Mutating an antibody Fv against a Perkinsus stress-response A/B barrel protein

The starting design is an antibody Fv set against the helices and loops of a stress-response A/B barrel domain-containing protein from Perkinsus. Every structure and change in binding here is a computer prediction, not a measurement.

Starting design: VH: EVQLVQSGAEVKKPGESLKISCKGSGYGSSFGTIGWVRQMPGKGLEWMGDIGLFISLTTYSEKFKVQVTISADKSISTAYLQWSSLKASDTAMYYCAREGLSTGDDVDYELKYWGQGTLVTVSS VL: DIVMTQTPLSLSVTPGQPASISCRSSQSLLDGDGNNLLHWYLQKPGQSPQLLIYKASNRASGVPDRFSGSGSGTDFTLKISRVEAEDVGVYYCSQSIGTYYTFGQGTKVEIK

Target: MSTITHMVCFKLREGVSEETINQLTAKCLSMKDSIPVVKDLQVHRDLGLDPARNQDFMLVVRFGDIEGYQNYASNPIHLGIIENFIKPATVPGSRSAMQFKC

The two are predicted to dock like this:
Amino acid sequence: MSTITHMVCFKLREGVSEETINQLTAKCLSMKDSIPVVKDLQVHRDLGLDPARNQDFMLVVRFGDIEGYQNYASNPIHLGIIENFIKPATVPGSRSAMQFKC
Amino acid sequence: EVQLVQSGAEVKKPGESLKISCKGSGYGSSFGTIGWVRQMPGKGLEWMGDIGLFISLTTYSEKFKVQVTISADKSISTAYLQWSSLKASDTAMYYCAREGLSTGDDVDYELKYWGQGTLVTVSS
Amino acid sequence: DIVMTQTPLSLSVTPGQPASISCRSSQSLLDGDGNNLLHWYLQKPGQSPQLLIYKASNRASGVPDRFSGSGSGTDFTLKISRVEAEDVGVYYCSQSIGTYYTFGQGTKVEIK
């Protein structure tokens, strides 16, 4: 049985506090409970082994099918997190994403 | 509909302080980021900085970071631009602007919504 | 800092004729997803700026199809297929790929 996985990475803006990162992380994790199509959700911080080349944080979200991902993408809770946390805290040109089966 | 409404025109003297405002509406709890753009008389647009209203995270252009303070009060959906001591060279039109609302997984950064502008005149 | 350079800085156009404005950035404006984070704005006389084109080639809502954007990476073009009286004003390109925005110098479009 294959699921759809969405992975998205960003660099964080210079000067973003650990408190802000914790708030972003908690909001992202809460989507597992608040968005029914989300089957699993993980937030990861880069280890800092190559900060010049590496992204700073990653969101991994799992769905039952492509329709689940599309529902999530337009979900108001997800869009609110984009507007209130992602946009102000991340470097716009750094966004990189893919969706795959696993 | 998203709207940005700015405080009224100001006439000030050099050395006075000033705080102008930009109140947003029409986006519910997706407060987003409000930016400030200066336009000196007869000149082009200059981005000064912005603030994420929810987390109060500010970003400044290097040119402006010691000259102004950007702040917000998310409880009234309002961003502020503030000078502690105005100079005649601060005479300009000041716009606030907001990024478009995302409708999917893509993240929109274009400045879709603009306030009406606040004319600040500083003269002795 | 990402420098945005517009040419020409002034353009006088016969009504109904085409106009073309160039915008060059000092760095690539392609993001990690392949989008060009380059936008075009029009400021009509006495008005606030308004978004015309976003992500290089997408018309904002309500913008007539005589406006089109093209280009990628560092070189971008805004075209007006037939200039009308309501198109007069100053056109700005802007980038949003970094942490901050920068604008081109502006191109003043007039009817002659």
């Amino acid at each position: 049985m294959s699921t759809i996985t969405h992975m998205v990475c960003f660099k964080l803006r210079e000067g973003v506090s650990e408190e802000t990162i914790n708030q972003l992380t908690a909001k992202c994790l809460s989507m597992k409970d608040s968005i029914p199509v989300v089957k699993d959700l993980q937030v990861h911080r880069d280890l800092g082994l190559d900060p010049a080349r590496n992204q700073d944080f990653m969101l991994v979200v799992r769905f039952g099918d492509i329709e689940g991902y599309q529902n999530y993408a337009s979900n108001p809770i997800h869009l609110g997190i984009i507007e209130n946390f992602i946009k102000p805290a991340t470097v716009p040109g750094s966004r990189s994403a893919m969706q795959f089966k696993c | 509909e998203v709207q940005l409404v700015q405080s009224g025109a100001e006439v000030k003297k050099p050395g006075e302080s000033l705080k102008i405002s930009c109140k947003g509406s029409g986006y519910g709890s997706s407060f987003g980021t409000i930016g400030w753009v200066r336009q000196m008389p007869g000149k082009g647009l200059e981005w000064m900085g912005d603030i994420g209203l929810f987390i109060s995270l500010t970003t400044y252009s290097e040119k402006f970071k010691v000259q102004v303070t950007i702040s917000a009060d998310k409880s009234i959906s309002t961003a502020y631009l503030q000078w502690s001591s105005l100079k005649a060279s601060d005479t300009a039109m000041y716009y606030c602007a907001r990024e478009g609302l995302s409708t999917g997984d893509d993240v929109d950064y274009e400045l879709k919504y603009w306030g009406q502008g606040t004319l600040v005149t500083v003269s002795s | 800092d990402i420098v945005m350079t517009q040419t020409p800085l002034s353009l006088s156009v016969t009504p109904g004729q085409p106009a073309s404005i160039s915008c060059r950035s000092s760095q690539s404006l392609l993001d990690g997803d392949g989008n060009n984070l380059l936008h075009w704005y029009l400021q009509k006389p006495g008005q606030s700026p308004q978004l015309l084109i976003y992500k290089a080639s997408n018309r904002a809502s309500g913008v007539p199809d005589r406006f089109s954007g093209s280009g990628s990476g560092t070189d971008f073009t805004l075209k007006i297929s037939r200039v009308e009286a309501e198109d007069v004003g100053v056109y700005y390109c802007s980038q949003s790929i970094g942490t901050y925005y920068t604008f081109g110098q502006g191109t003043k479009v007039e009817i002659k």

Numbering is sequential along each chain. Binder residues are marked heavy or light, and unmarked residues are the target's. CDR-H1 meets E83 and N84, while CDR-H2 covers F85, P88 and A89 and reaches R13. CDR-H3 forms salt bridges with E83, K87 and R95, and the light chain lies along P92 to A97. Each mutant is made from the incumbent, the best design so far.

1. Heavy F54 rests on N84 and F85, and light G32 makes backbone hydrogen bonds with G93 and R95. What does heavy F54D/light G32Y do? Result: It is predicted to diminish binding and is dropped. Heavy D54 keeps both neighbors and hydrogen-bonds to N84. Light Y32 lies against S94, R95 and S96 but loses the backbone bonds, a plausible cost.

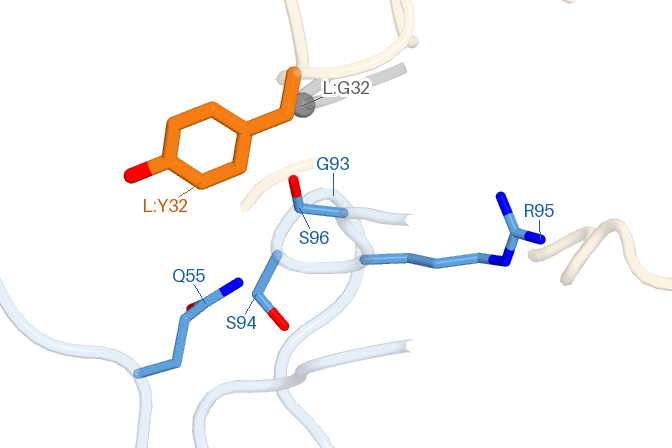
Light G32Y beside G93, S94, R95 and S96, with the old side chain gray, the new one orange and the target blue. Each close-up shows one of several predicted models, with close polar atoms joined by dashes; only those that persist from model to model count as bonds in the text.

2. The backbone of heavy G32 hydrogen-bonds to N84, and heavy R98 forms a salt bridge with E83. How does heavy G32H/R98K fare? Result: Predicted binding diminishes, so the incumbent stays. Heavy H32 touches E83, heavy K98 finds no steady partner, and CDR-H1 loses its backbone bonds to N84. Either a displaced loop or the missing salt bridge could be responsible.

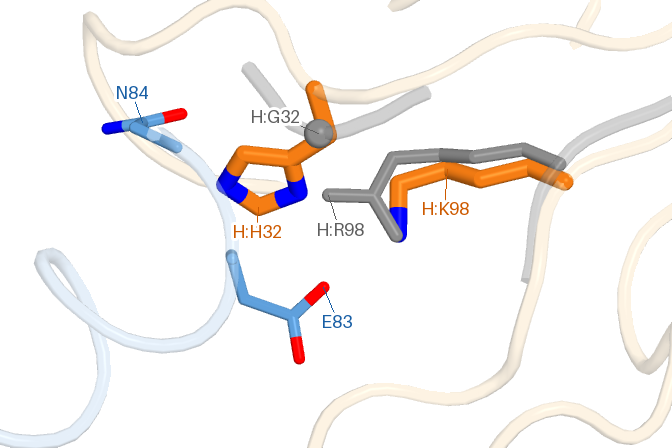
Heavy G32H/R98K near E83 and N84.

3. Heavy S29 bonds to N84 through its backbone, and light I97 touches G93 and pairs with its backbone. What follows from heavy S29P/light I97P? Result: The pair is predicted to diminish binding and is set aside. Heavy P29 keeps its bond, but light P97 loses G93 and only grazes P92. Proline has no amide hydrogen and restricts the backbone, which may explain the lost pairing.

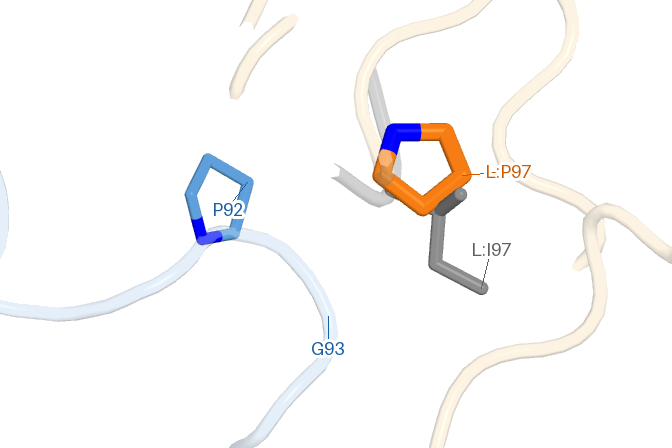
Light I97P near P92 and G93.

4. Heavy T33 hardly reaches P88, while heavy V107 sits against I82 and K87. What happens with heavy T33I/V107Y? Result: This mutant is predicted to boost binding and becomes the incumbent. Heavy I33 rests on K87 and P88, and heavy Y107 spans F10, I82, I86 and R95. Fuller nonpolar packing probably outweighs the light-chain hydrogen bonds lost at R95 and A97, though neither mutation can be credited alone.

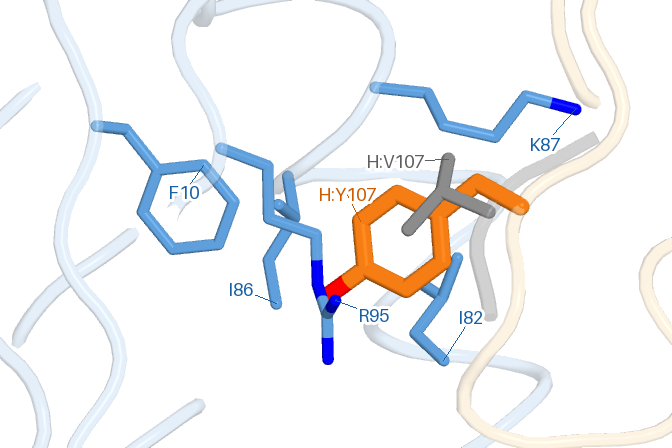
Heavy V107Y among F10, I82, I86, K87 and R95.

5. Heavy I33 contacts K87 and P88, and light D33 pairs its charge with R95. Does heavy I33M/light D33N change anything? Result: Predicted binding is about the same, and the incumbent remains. Heavy M33 keeps P88, and light N33 trades the salt bridge for a hydrogen bond to the R95 backbone. CDR-H2 gains bonds to T20 and Q23 but loses those to R13, so the exchanges may cancel.

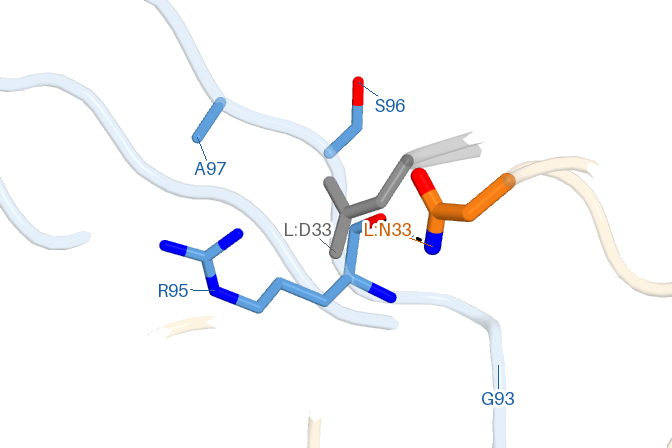
Light D33N near G93, R95, S96 and A97.

6. Heavy E99 forms a salt bridge with K87, which heavy I33 also touches. What about heavy I33M/E99D? Result: Binding is predicted to hold level, and neither mutation is kept. Heavy M33 covers K87 and P88, and the shorter heavy D99 still reaches K87, although it sits near the like-charged E83. The main interactions appear preserved.

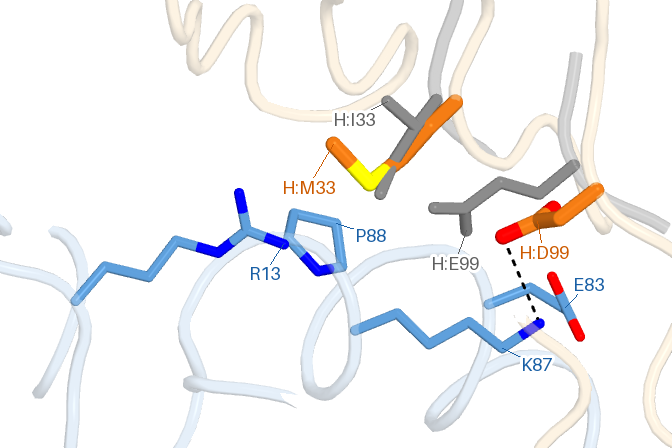
Heavy I33M/E99D with R13, E83, K87 and P88.

7. Heavy D105 hydrogen-bonds to H6 and Y69 and holds R95 by a salt bridge and a backbone bond. Light G32 now only brushes G93 and R95. What does heavy D105F/light G32N bring? Result: It is predicted to boost binding, and both mutations carry forward. Heavy F105 lies on Y69, Q70 and A73, while light N32 bonds to the backbones of G93 and S94. Aromatic packing on the helix and polar contacts along the loop seem, together, to more than repay the lost bonds.

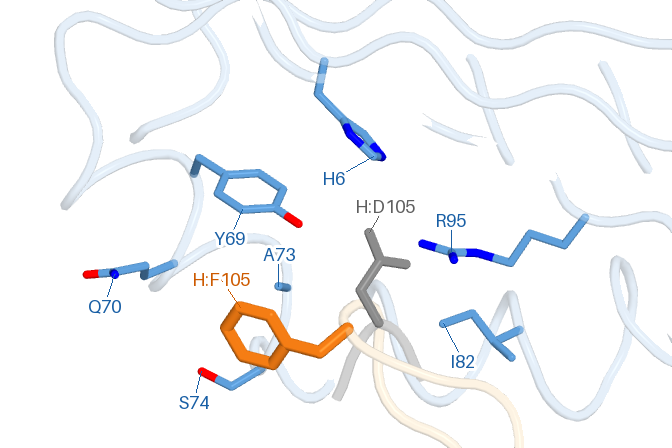
Heavy D105F near H6, Y69, Q70, A73 and R95.

8. Heavy I33 lies against K87 and P88, and the backbone of heavy G100 bonds to K87. How does heavy I33W/G100Y compare? Result: Predicted binding diminishes sharply, and the incumbent stands. Heavy W33 touches only P88, and heavy Y100 keeps its bond. However, heavy F31 loses its backbone bond to N84, as does heavy G104 with A73 and R95. The added bulk may shift both loops.

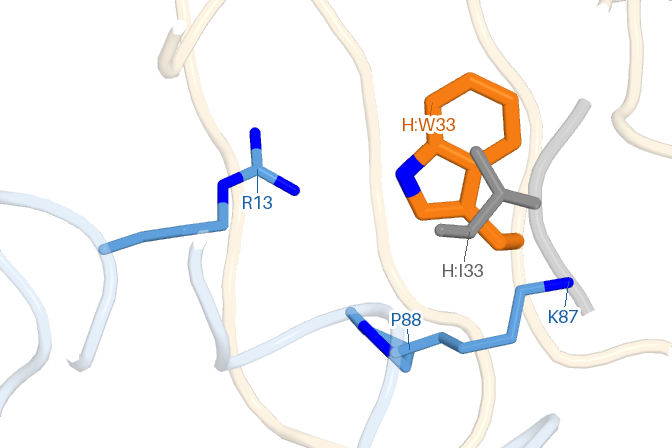
Heavy I33W beside R13, K87 and P88.

9. Heavy G32 bonds to N84, and heavy Y109 rests on K87 and P92. What is the effect of heavy G32K/Y109R? Result: The mutant is predicted to diminish binding greatly and is discarded. Heavy K32 touches E83, but CDR-H1 loses its bonds to N84, as with histidine, suggesting that this loop needs the glycine. Heavy R109 keeps its neighbors and bonds to the K87 backbone, yet may be repelled by nearby R13.

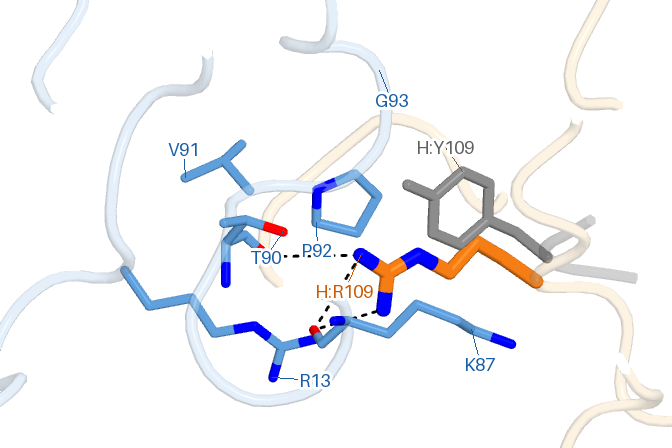
Heavy Y109R near R13, K87 and P92.

10. Heavy D108 bonds to K87 through its backbone, light D33 pairs with R95, light T99 touches R13, and light Y101 has no lasting target contact. What comes of heavy D108R with light D33E/T99S/Y101R? Result: A boost in binding is predicted, making this the incumbent. Heavy R108 keeps the backbone bond, and light E33 adds packing to its salt bridge with R95. Light S99 only skims the target, and light R101 finds no steady partner. Elsewhere, heavy T103 gains L79 as heavy L101 leaves E83. The longer acid may help, but these modest shifts do not clearly explain the gain.

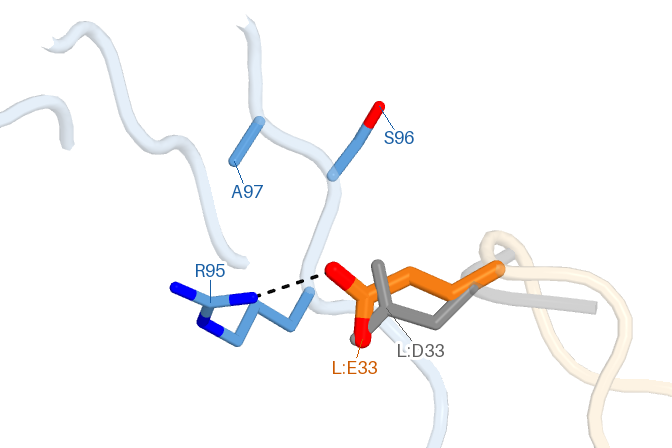
Light D33E beside R95, S96 and A97.

11. Heavy F54 covers N84 and F85, and heavy R108 has its backbone bond to K87. What does heavy F54G/R108E do? Result: Predicted binding is essentially unchanged, so the incumbent stays. Heavy G54 only grazes Q23 and N84, heavy E108 keeps its bond, and heavy G100 loses its own to K87. Unless the effects offset, neither the ring nor the charge seems essential.

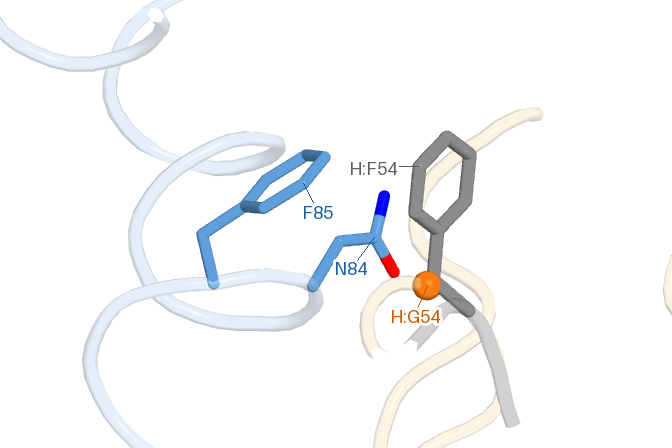
Heavy F54G beside N84 and F85.

12. Heavy G100 bonds to K87, and heavy G104 to A73 and R95, all through the binder's backbone. How does heavy G100Y/G104L fare? Result: It is predicted to diminish binding steeply and is dropped. Heavy L104 keeps the R95 bond and contacts Y69, Y72, A73 and H78, but loses its backbone pairing with A73. Heavy Y100 loses its bond to K87. Both mutants with that tyrosine fare very poorly, hinting at crowding, though it is never tested alone.

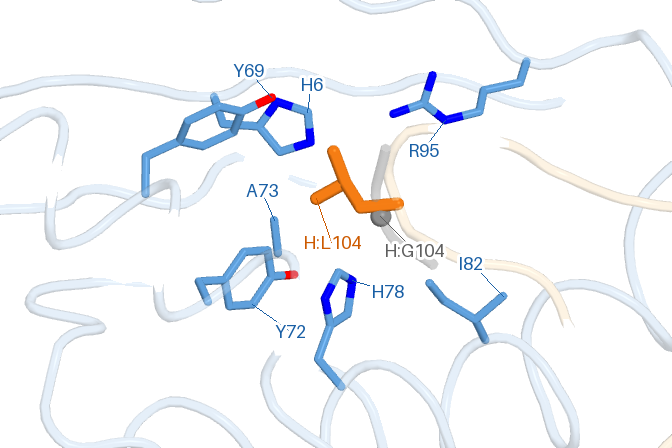
Heavy G104L among Y69, Y72, A73, H78 and R95.

13. Heavy S29 and heavy R108 make backbone bonds to N84 and K87, respectively. What happens with heavy S29T/R108N? Result: Predicted binding stays about level, and the mutant is not kept. Both bonds survive, presumably because they need no particular side chain. Hydrogen bonds from heavy T59 to R13 and from the heavy S102 side chain to E83 disappear without evident net cost.

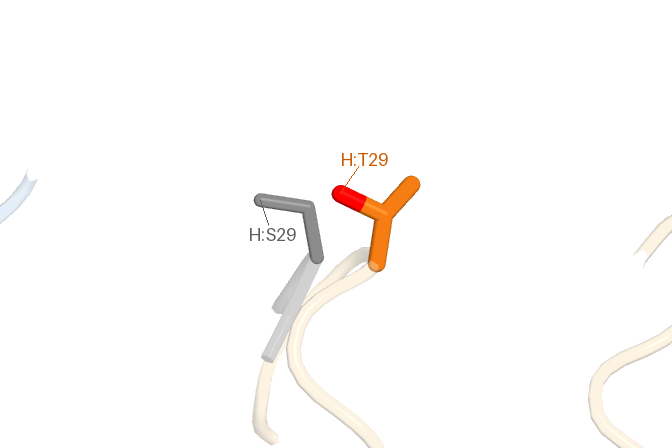
Heavy S29T, with no target residue close enough to draw.

14. Heavy I33 touches K87 and P88, and light N32 bonds to G93 and S94. What follows from heavy I33M/light N32G? Result: Little change in binding is predicted, and the incumbent holds. Heavy M33 keeps P88, while light G32 merely brushes G93. The asparagine may thus have mattered less than heavy F105 in mutant 7, although new CDR-H2 contacts with T20 and R13 could be compensating here.

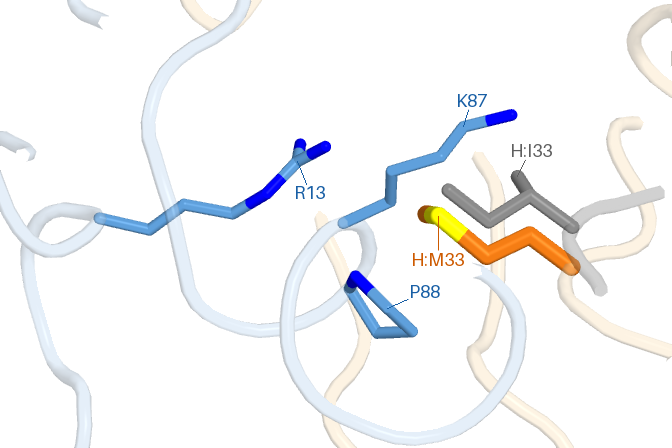
Heavy I33M near R13, K87 and P88.

15. Heavy S30 sits against E83, and heavy I33 against K87 and P88. How does heavy S30Y/I33M compare? Result: It roughly matches the incumbent in predicted binding and is not adopted. Heavy Y30 bonds to the P76 backbone and spreads over L79, G80 and E83, while heavy M33 touches R13 and P88. The contacts do not explain why the wider footprint brings no gain.

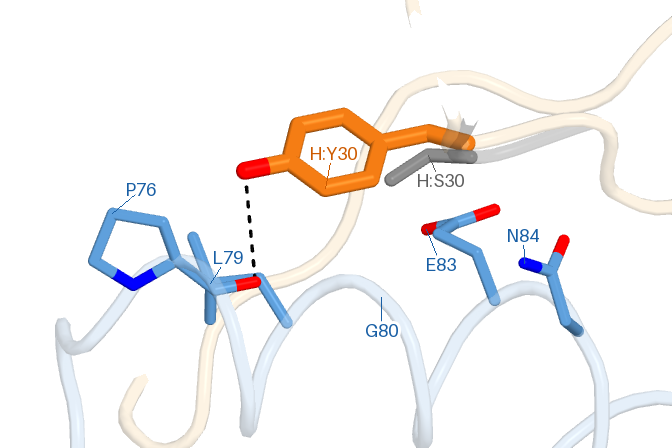
Heavy S30Y near P76, L79, G80, E83 and N84.

The best design overall is mutant 10, which carries heavy T33I/D105F/V107Y/D108R and light G32N/D33E/T99S/Y101R. Its interface is modelled with confidence, and together these mutations are predicted to boost binding greatly over the start.

Final design: VH: EVQLVQSGAEVKKPGESLKISCKGSGYGSSFGIIGWVRQMPGKGLEWMGDIGLFISLTTYSEKFKVQVTISADKSISTAYLQWSSLKASDTAMYYCAREGLSTGFDYRYELKYWGQGTLVTVSS VL: DIVMTQTPLSLSVTPGQPASISCRSSQSLLDNEGNNLLHWYLQKPGQSPQLLIYKASNRASGVPDRFSGSGSGTDFTLKISRVEAEDVGVYYCSQSIGSYRTFGQGTKVEIK

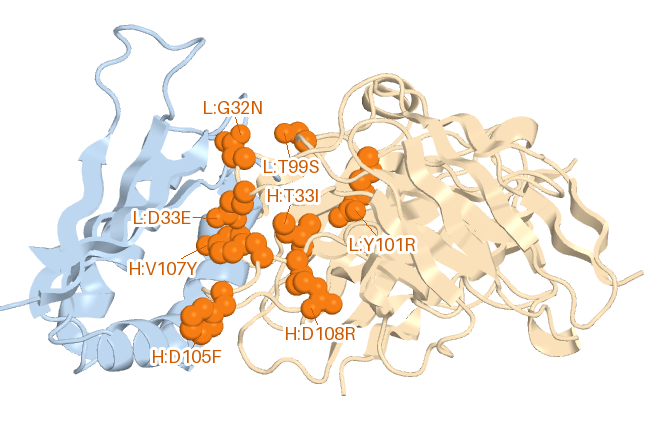
The final complex, with the target pale blue, the binder pale orange and side chains that differ from the start as orange spheres.

The predictions favor nonpolar packing around a retained polar core. The packing comes from aromatic rings at heavy 105, against Y69 and A73, and heavy 107, against F10, I82 and I86, with isoleucine or methionine at heavy 33 over P88. Each arrived alongside another mutation, so their individual shares are uncertain. The core pairs heavy R98 with E83 and an acid at heavy 99 with K87, while CDR-H1 holds N84 through its backbone. The best design also places glutamate at light 33 against R95. Heavy 30, 54 and 108 appear more permissive.

The predictions also favor keeping glycine at heavy 32, 100 and 104, where mutants with larger residues lose backbone bonds. On the same evidence from paired mutations, they argue against tryptophan at heavy 33, arginine at heavy 109 near R13, tyrosine at light 32 and proline at light 97.